# Reading an Interface: A Minibinder for a DUF4913 Domain-Containing Protein

The target is a DUF4913 domain-containing protein from Streptomyces, and its chosen site poses a mixed chemical problem. Leucines and tryptophans offer greasy surface, but histidines, arginines and exposed loop backbone sit among them. A binder must cover the first without ignoring the second.

The structures here are predicted, and the outcome labels rest on scores computed from those interfaces, not on measurements. Whether any design really binds is unknown.

Target sequence: MPTMSAEHPEDPEVQEEPAPPTQPEADGTDEDDQEAESKPQFILYLDGAEYVQQLRRLTLWVHHVLLPVYGSEVTSSTPWCTRWWEHAEAVVRLHGLWLAWGDLTGPGSDALGPATWHRDHLTSVMNTLRGTDGPFAGCKPGIHRKSDPFPIGEADPFAP

Starting binder sequence: QEKISRDEYILQMWFNFLEFLKKLIKKEAKNMSENEKKKLYEEAEEFLEEMRDPLSKLLKKLYGMSEEEFKEKFKKYIREIFGEEFLDQ

This is the structural model for those sequences.
């Protein structure tokens, strides 16, 4: 049975991912060979310093990888909040997307992982977040950027 | 208001997050032991280091800012936001 491309063209089986996502980068020693695949630390379980740590790591990925490549122009029909981390739904959905990205496109992943991530996870999350009935729909106008019109106010974003 | 390009949007989000991060660190540190505070500050410093290159490239693209100018202005900005001791850590 050749498995090159016709592994399972049907949708249901391709979307099954039995392996848990690998944590993008666990701090500490070599821990992946011990705690029964210690459960991914989904950000909903976290508070305090661990929440801050995961939110910072997520923000790096969102701003450095996700939006520069996949972010489209912001419009009323495709909103995106400049303070997205203040929307709990966005945080948890993007964290899940990032964990899936690590699992499906990281070292040791299947060659089909990137295509699976694009089709099954990226599209779903971005359509949900950027929908007109999604979490960003009511706050996109940048209404509260008046105190710091940072890139639009002046030529030097570091100006006093 | 003027239309904001994707790059300008991302730049605004970087700076919005820096202000949020300052507030969050200050709030969380109040209830932390010295070891926990040290770890929190080390994580913040790592974040600032990792965002420097993308931020520098974005500012060069949008405003023509040189790497030397960016280094000086970023250092001054972080000092103003987080204080001198943060930079000396």
């Amino acid at each position: 049975m050749p498995t090159m491309s016709a592994e399972h063209p049907e949708d249901p089986e391709v979307q099954e991912e039995p392996a848990p996502p690998t944590q993008p980068e666990a701090d500490g020693t070599d821990e992946d060979d011990q705690e029964a695949e210690s459960k991914p630390q989904f950000i909903l379980y976290l508070d305090g310093a661990e929440y801050v740590q995961q939110l910072r790591r997520l923000t790096l990925w969102v701003h450095h990888v996700l939006l520069p490549v996949y972010g489209s122009e912001v419009t009323s029909s495709t909103p995106w909040c400049t303070r997205w981390w203040e929307h709990a739904e966005a945080v948890v959905r993007l964290h899940g997307l990032w964990l899936a990205w690590g699992d499906l496109t990281g070292p040791g992943s299947d060659a089909l992982g990137p295509a699976t991530w694009h089709r099954d996870h990226l599209t779903s999350v971005m359509n949900t977040l950027r929908g007109t009935d999604g979490p960003f729909a009511g706050c996109k106008p940048g209404i509260h950027r008046k105190s710091d019109p940072f890139p639009i106010g002046e030529a030097d974003p570091f100006a006093p | 208001q003027e239309k904001i390009s994707r790059d300008e949007y991302i730049l605004q989000m970087w700076f919005n997050f820096l202000e949020f991060l300052k507030k969050l660190i200050k709030k969380e540190a109040k209830n932390m032991s010295e070891n926990e505070k040290k770890k929190l500050y080390e994580e913040a410093e790592e974040f600032l280091e990792e965002m420097r290159d993308p931020l520098s490239k974005l500012l060069k693209k949008l405003y023509g800012m040189s790497e030397e100018e960016f280094k000086e202005k970023f250092k001054k900005y972080i000092r103003e936001i987080f204080g001198e001791e943060f930079l000396d850590q």

In the starting model, binder helix 1 does most of the work. Its Tyr9, Met13 and Phe17 face target residues that include Trp80, Trp85 and Leu55. Binder helix 2 runs alongside, placing Glu43 and Phe47 near target Arg56. Each design below is compared with the template, meaning the best design so far.

## 1. Y9M + L11F

This pair of helix 1 replacements is predicted to be neutral, and the template stays as it is. Tyr9 touches target Val74, Trp80 and Thr82, and its side chain hydrogen-bonds to the backbone of Trp80. Met9 loses that bond but keeps all three contacts, perhaps because it is also large and hydrophobic. Residue 11 has no steady target contact before or after.

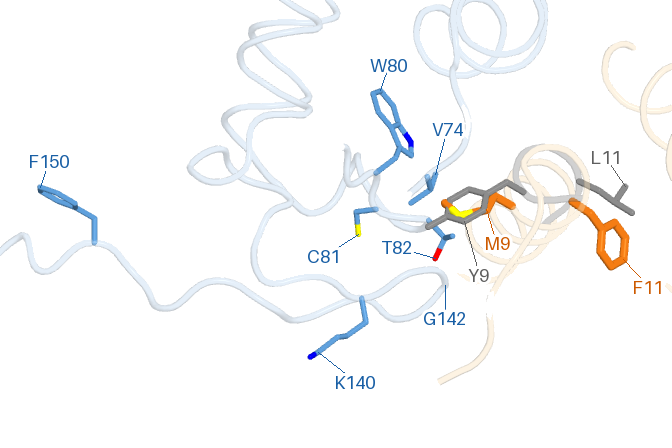
Close-up of Y9M + L11F, with the old side chains gray, the new ones orange, and target residues including Val74, Trp80 and Thr82 blue. Each close-up shows one of several predicted models, with close polar atoms joined by dashes; the text goes by what most predictions agree on, which may be fewer bonds.

## 2. F47V

On helix 2, replacing Phe47 with valine is predicted to be deleterious, so the template is kept. Phe47 lies against target Arg56 and Leu60. The model of the variant is too uncertain for its contacts to be read, but valine is much smaller and lacks the aromatic ring, so it probably covers less of this surface.

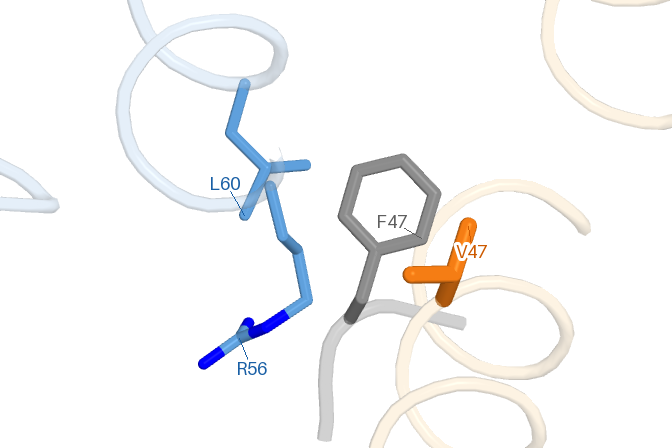
Close-up of F47V beside target residues Arg56 and Leu60.

## 3. L11Q + F15L

Two helix 1 residues change here, and the combination is predicted to be deleterious; the template does not move. Neither Leu11 nor Phe15 has a steady target contact in the template, and the variant's pose is unreliable. The contacts therefore do not explain the result, nor do they show which replacement matters.

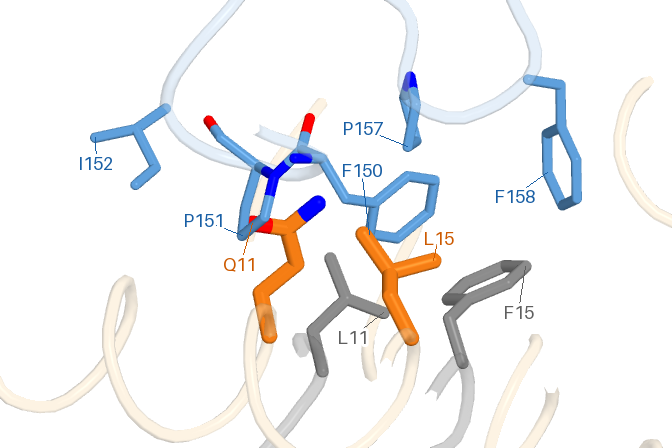
Close-up of L11Q + F15L, with the variant laid onto the earlier design's pose near target residues including Phe150, Pro157 and Phe158.

## 4. P54Q

Near the end of helix 2, Pro54 becomes glutamine, a replacement predicted to be beneficial. It enters the template. Both side chains touch target His64, but glutamine is polar, which may suit a histidine better. Elsewhere, binder Trp14 gains contact with target Thr59, while binder Glu43 loses its contact and hydrogen bond with target Gln53.

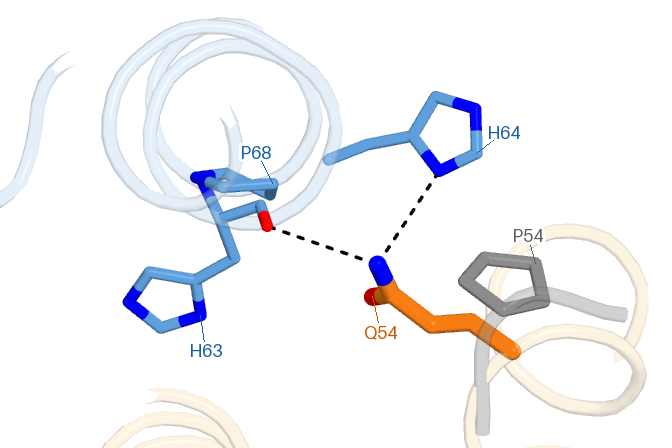
Close-up of P54Q near target residues His63, His64 and Pro68.

## 5. F17S

In the middle of helix 1, serine takes the place of Phe17, and the change is predicted to be strongly beneficial. The template now carries Ser17. Phe17 touches target Leu55, Arg56, Thr59 and Trp85; Ser17 keeps only Trp85. The binder shifts, and Trp14 gains a hydrogen bond to target His63, while Ile10, Met13 and Phe47 each lose a contact. This tally does not explain so large a gain, though a small side chain may let the helix settle differently.

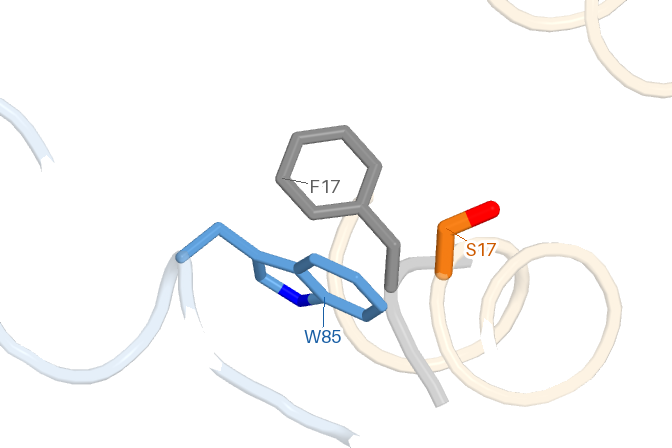
Close-up of F17S at target residue Trp85, with the old binder laid onto the new pose.

## 6. F20L + Q54L

One replacement falls on each of the two main helices, and together they are predicted to be strongly deleterious. The template is unchanged. Phe20 touches target Leu55, Trp85 and Glu86; Gln54 touches Leu60 and His64 and hydrogen-bonds to His64. Leucine cannot make that side-chain hydrogen bond, which may contribute, but the new pose is unreliable and the pair leaves the blame unassigned.

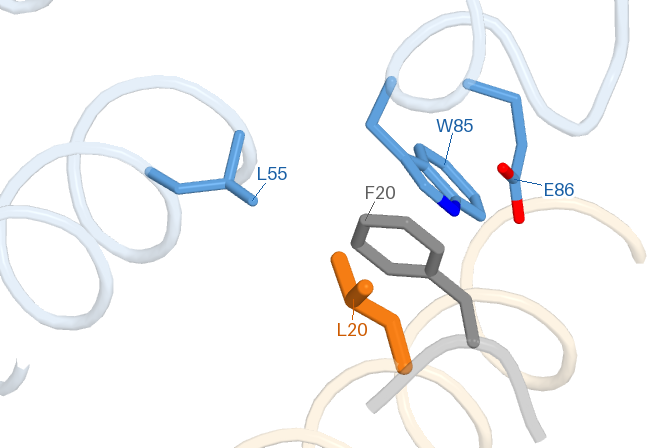
Close-up of F20L, showing target residues Leu55, Trp85 and Glu86.

## 7. F20I

Here Phe20 alone is replaced, by isoleucine, and the result is predicted to be neutral; the template remains. Ile20 holds on to target Trp85 and Glu86, gives up Leu55 and gains Arg83. A bulky hydrophobic side chain without a ring seems sufficient at this position.

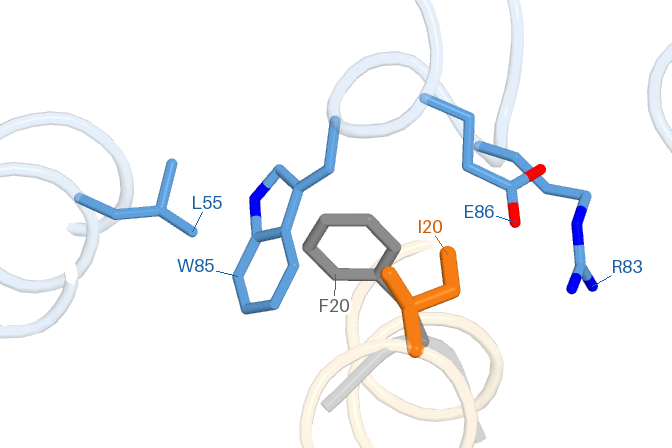
Close-up of F20I among target residues Leu55, Arg83, Trp85 and Glu86.

## 8. E43K

Lysine replaces Glu43 on helix 2, reversing its charge, and is predicted to be strongly deleterious. The template keeps its glutamate, which touches target Ala49, Val52 and Gln53. No trustworthy contacts emerge for Lys43. Since Glu43 forms a salt bridge with target Arg56 in the starting model, a positive charge here probably meets repulsion.

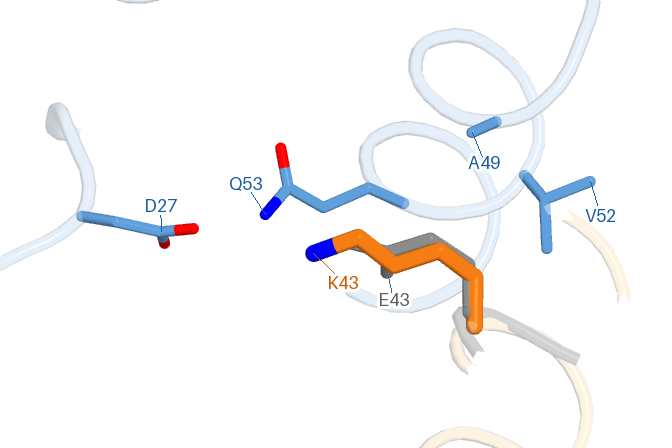
Close-up of E43K, with the variant laid onto the earlier design's pose near target residues Ala49, Val52 and Gln53.

## 9. Q54R

Arginine at position 54 is predicted to be strongly deleterious, and the template retains Gln54. Arg54 still touches target His64 but loses the hydrogen bond to it and the contact with Leu60. The pose shifts, and Trp14 also loses its hydrogen bond to target His63. A larger, charged side chain appears to fit this spot less well than a neutral polar one, even though binder Glu43 regains its salt bridge with target Arg56.

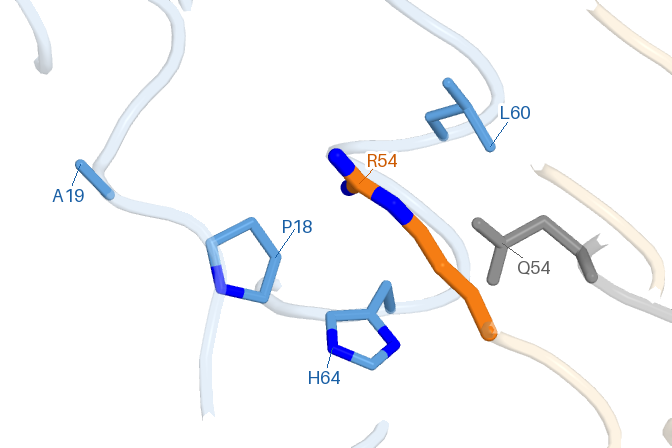
Close-up of Q54R with target residues Leu60 and His64.

## 10. E28K + K57N

This design changes the end of helix 1 and a residue on helix 2. The pair is predicted to be strongly deleterious and is not carried forward. Glu28 touches target Gly48 and its side chain hydrogen-bonds to that residue's backbone, while Lys57 touches target Pro18. With no reliable pose for the variant, neither replacement can be singled out.

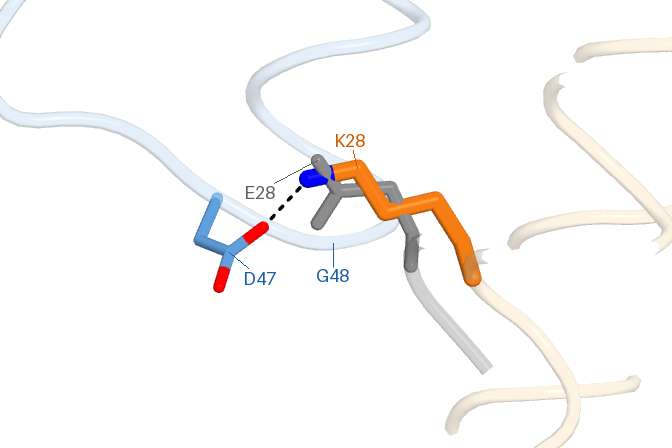
Close-up of E28K near target residues Asp47 and Gly48.

## 11. E28L + Y77I

Position 28 changes again, now to leucine, alongside a replacement on helix 3. Together they are predicted to be beneficial, and both join the template. Leu28 still touches target Gly48 but gives up the hydrogen bond to its backbone; Ile77 loses Tyr77's contact with target Phe158. Contacts from Phe15 and Gln54 disappear too. The listed contacts thus do not account for the gain, and it cannot be divided between the two.

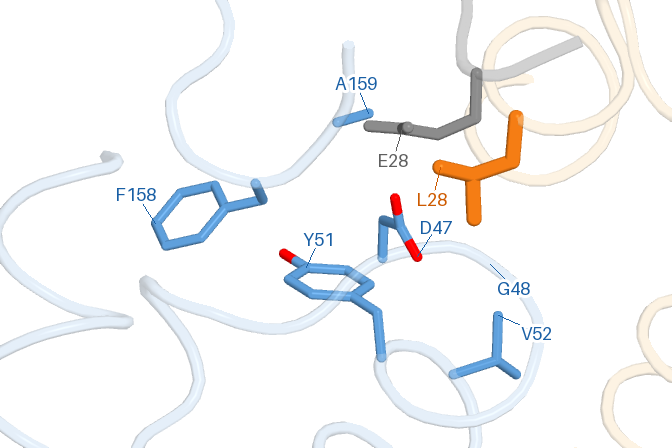
Close-up of E28L near target residues including Gly48, Tyr51 and Val52.

## 12. M13Q

Glutamine replaces Met13 at the center of helix 1, a change predicted to be strongly deleterious; the template keeps methionine. Met13 touches target His63, Leu67 and Thr82. Gln13 drops the first two, though it gains hydrogen bonds to target Trp80 and Trp84. New salt bridges even appear elsewhere, from Glu19 to Arg83 and from Glu43 to Arg56. The likely cost is putting a polar group where a hydrophobic one covers Leu67.

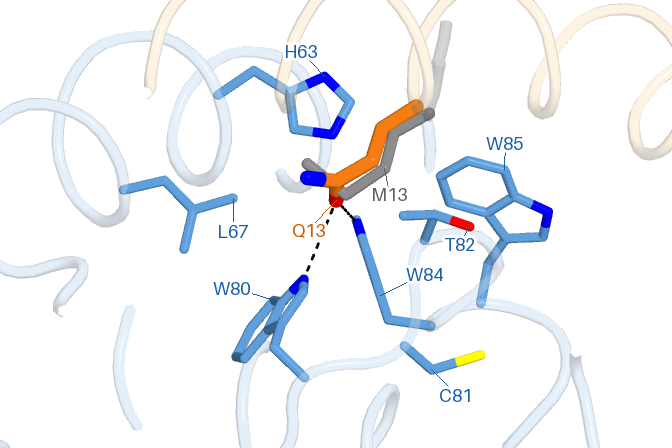
Close-up of M13Q among target residues including His63, Leu67, Trp80 and Trp84.

## 13. R6Q + S17F

One replacement alters the start of helix 1, and the other restores phenylalanine at position 17. The combination is predicted to be deleterious, leaving the template as it was. Gln6 still hydrogen-bonds to the backbone of target Gly71, but exchanges Pro68 for Leu67. Phe17 regains target Leu55 and Thr59. More contact at position 17 does not bring a better design, and the share due to R6Q is unclear.

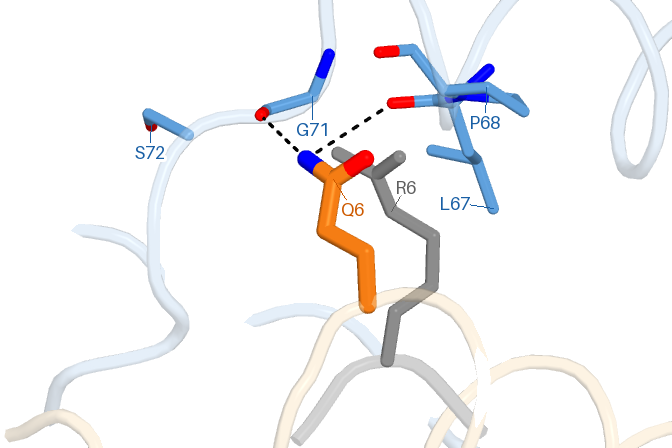
Close-up of R6Q near target residues Leu67, Pro68, Gly71 and Ser72.

## 14. M13S

Serine at position 13 is predicted to be strongly deleterious, so Met13 stays in the template. Ser13 touches only target Thr82, with a side-chain hydrogen bond to its backbone; contacts with His63 and Leu67 vanish. Tyr9 also loses its bond to the Trp80 backbone. Serine is probably too small and too polar to replace methionine's hydrophobic cover.

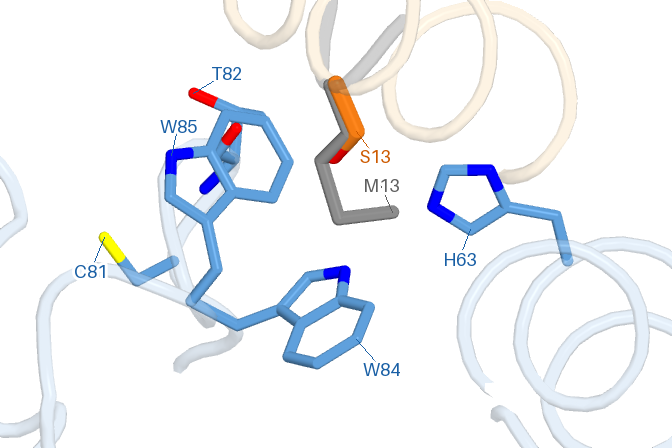
Close-up of M13S among target residues including His63, Thr82 and Trp85, with the old binder laid onto the new pose.

## 15. S17F + L40E

Phenylalanine returns to position 17, this time with glutamate at position 40 on helix 2. The pair is predicted to be deleterious, and the template stands. Phe17 touches target Leu55, Arg56, Thr59 and Trp85, and Glu40 trades Leu40's contact with Gly48 for a salt bridge with Arg56. These apparent gains come with a shifted pose and the loss of Trp14's hydrogen bond to target His63. The pair does not separate the two effects.

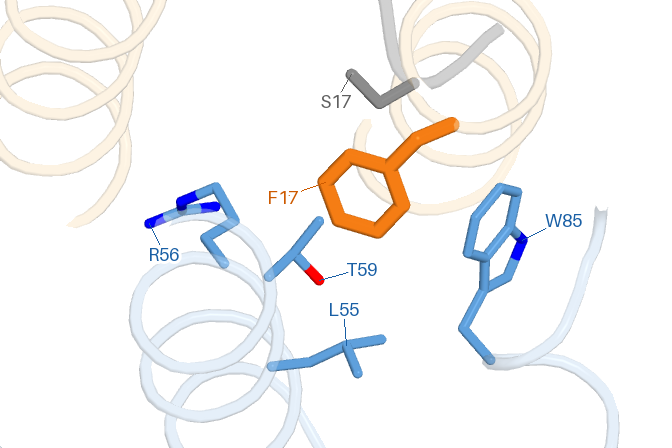
Close-up of S17F near target residues Leu55, Arg56, Thr59 and Trp85, with the old binder laid onto the new pose.

## 16. S17F

Tested alone, the return to Phe17 is predicted to be strongly deleterious, and the template keeps Ser17. Phe17 adds target Leu55 to the contact with Trp85, but the pose shifts: Gln12 loses target Thr82, and Gln54 loses its hydrogen bond to His64. The bulk of the ring may disturb better-placed neighbors.

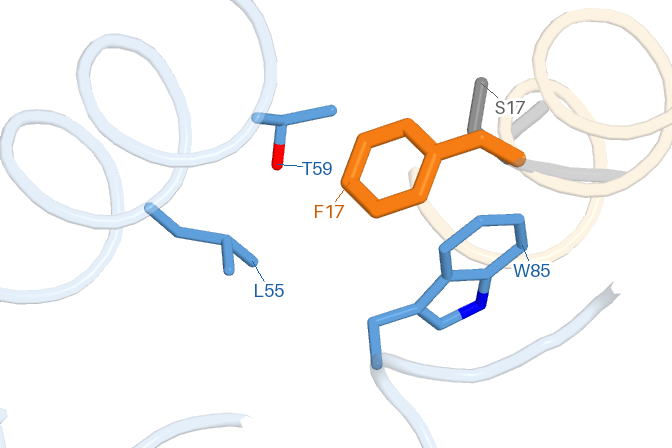
Close-up of S17F near target residues Leu55, Thr59 and Trp85.

## The best design

The overall best is the template from design 11, carrying F17S + E28L + P54Q + Y77I. It is predicted to be strongly beneficial relative to the start.

Final binder sequence: QEKISRDEYILQMWFNSLEFLKKLIKKLAKNMSENEKKKLYEEAEEFLEEMRDQLSKLLKKLYGMSEEEFKEKFKKIIREIFGEEFLDQ

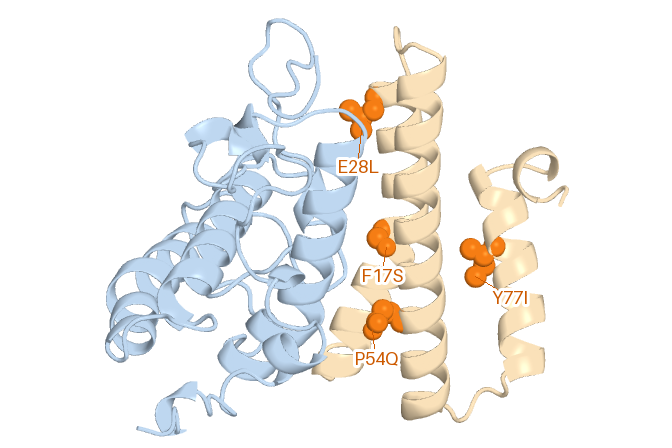
The whole final complex, with the target pale blue, the binder pale orange, and side chains that differ from the start shown as orange spheres.

## What this target wants from a binder

The predictions favor a hydrophobic helix 1 with one small residue in its middle. Position 13 needs methionine or something similarly greasy against target His63 and Leu67; both polar replacements fare badly. Position 20 accepts phenylalanine or isoleucine, while leucine is unresolved because it was tried only in a pair. Position 9 seems to tolerate methionine in place of tyrosine. Position 17 favors serine over phenylalanine, in every pairing and alone, even though phenylalanine makes more contacts.

On helix 2, the predictions favor an aromatic at position 47, beside target Arg56, and a negative charge at position 43; lysine there is best avoided. Position 54 favors neutral, polar glutamine facing target His64, over both proline and arginine. Leucine at position 28 is promising near target Gly48, but its benefit is not separated from that of Y77I.

The broader lesson is that counting contacts is not enough: a side chain must also suit its surroundings and leave its neighbors well placed.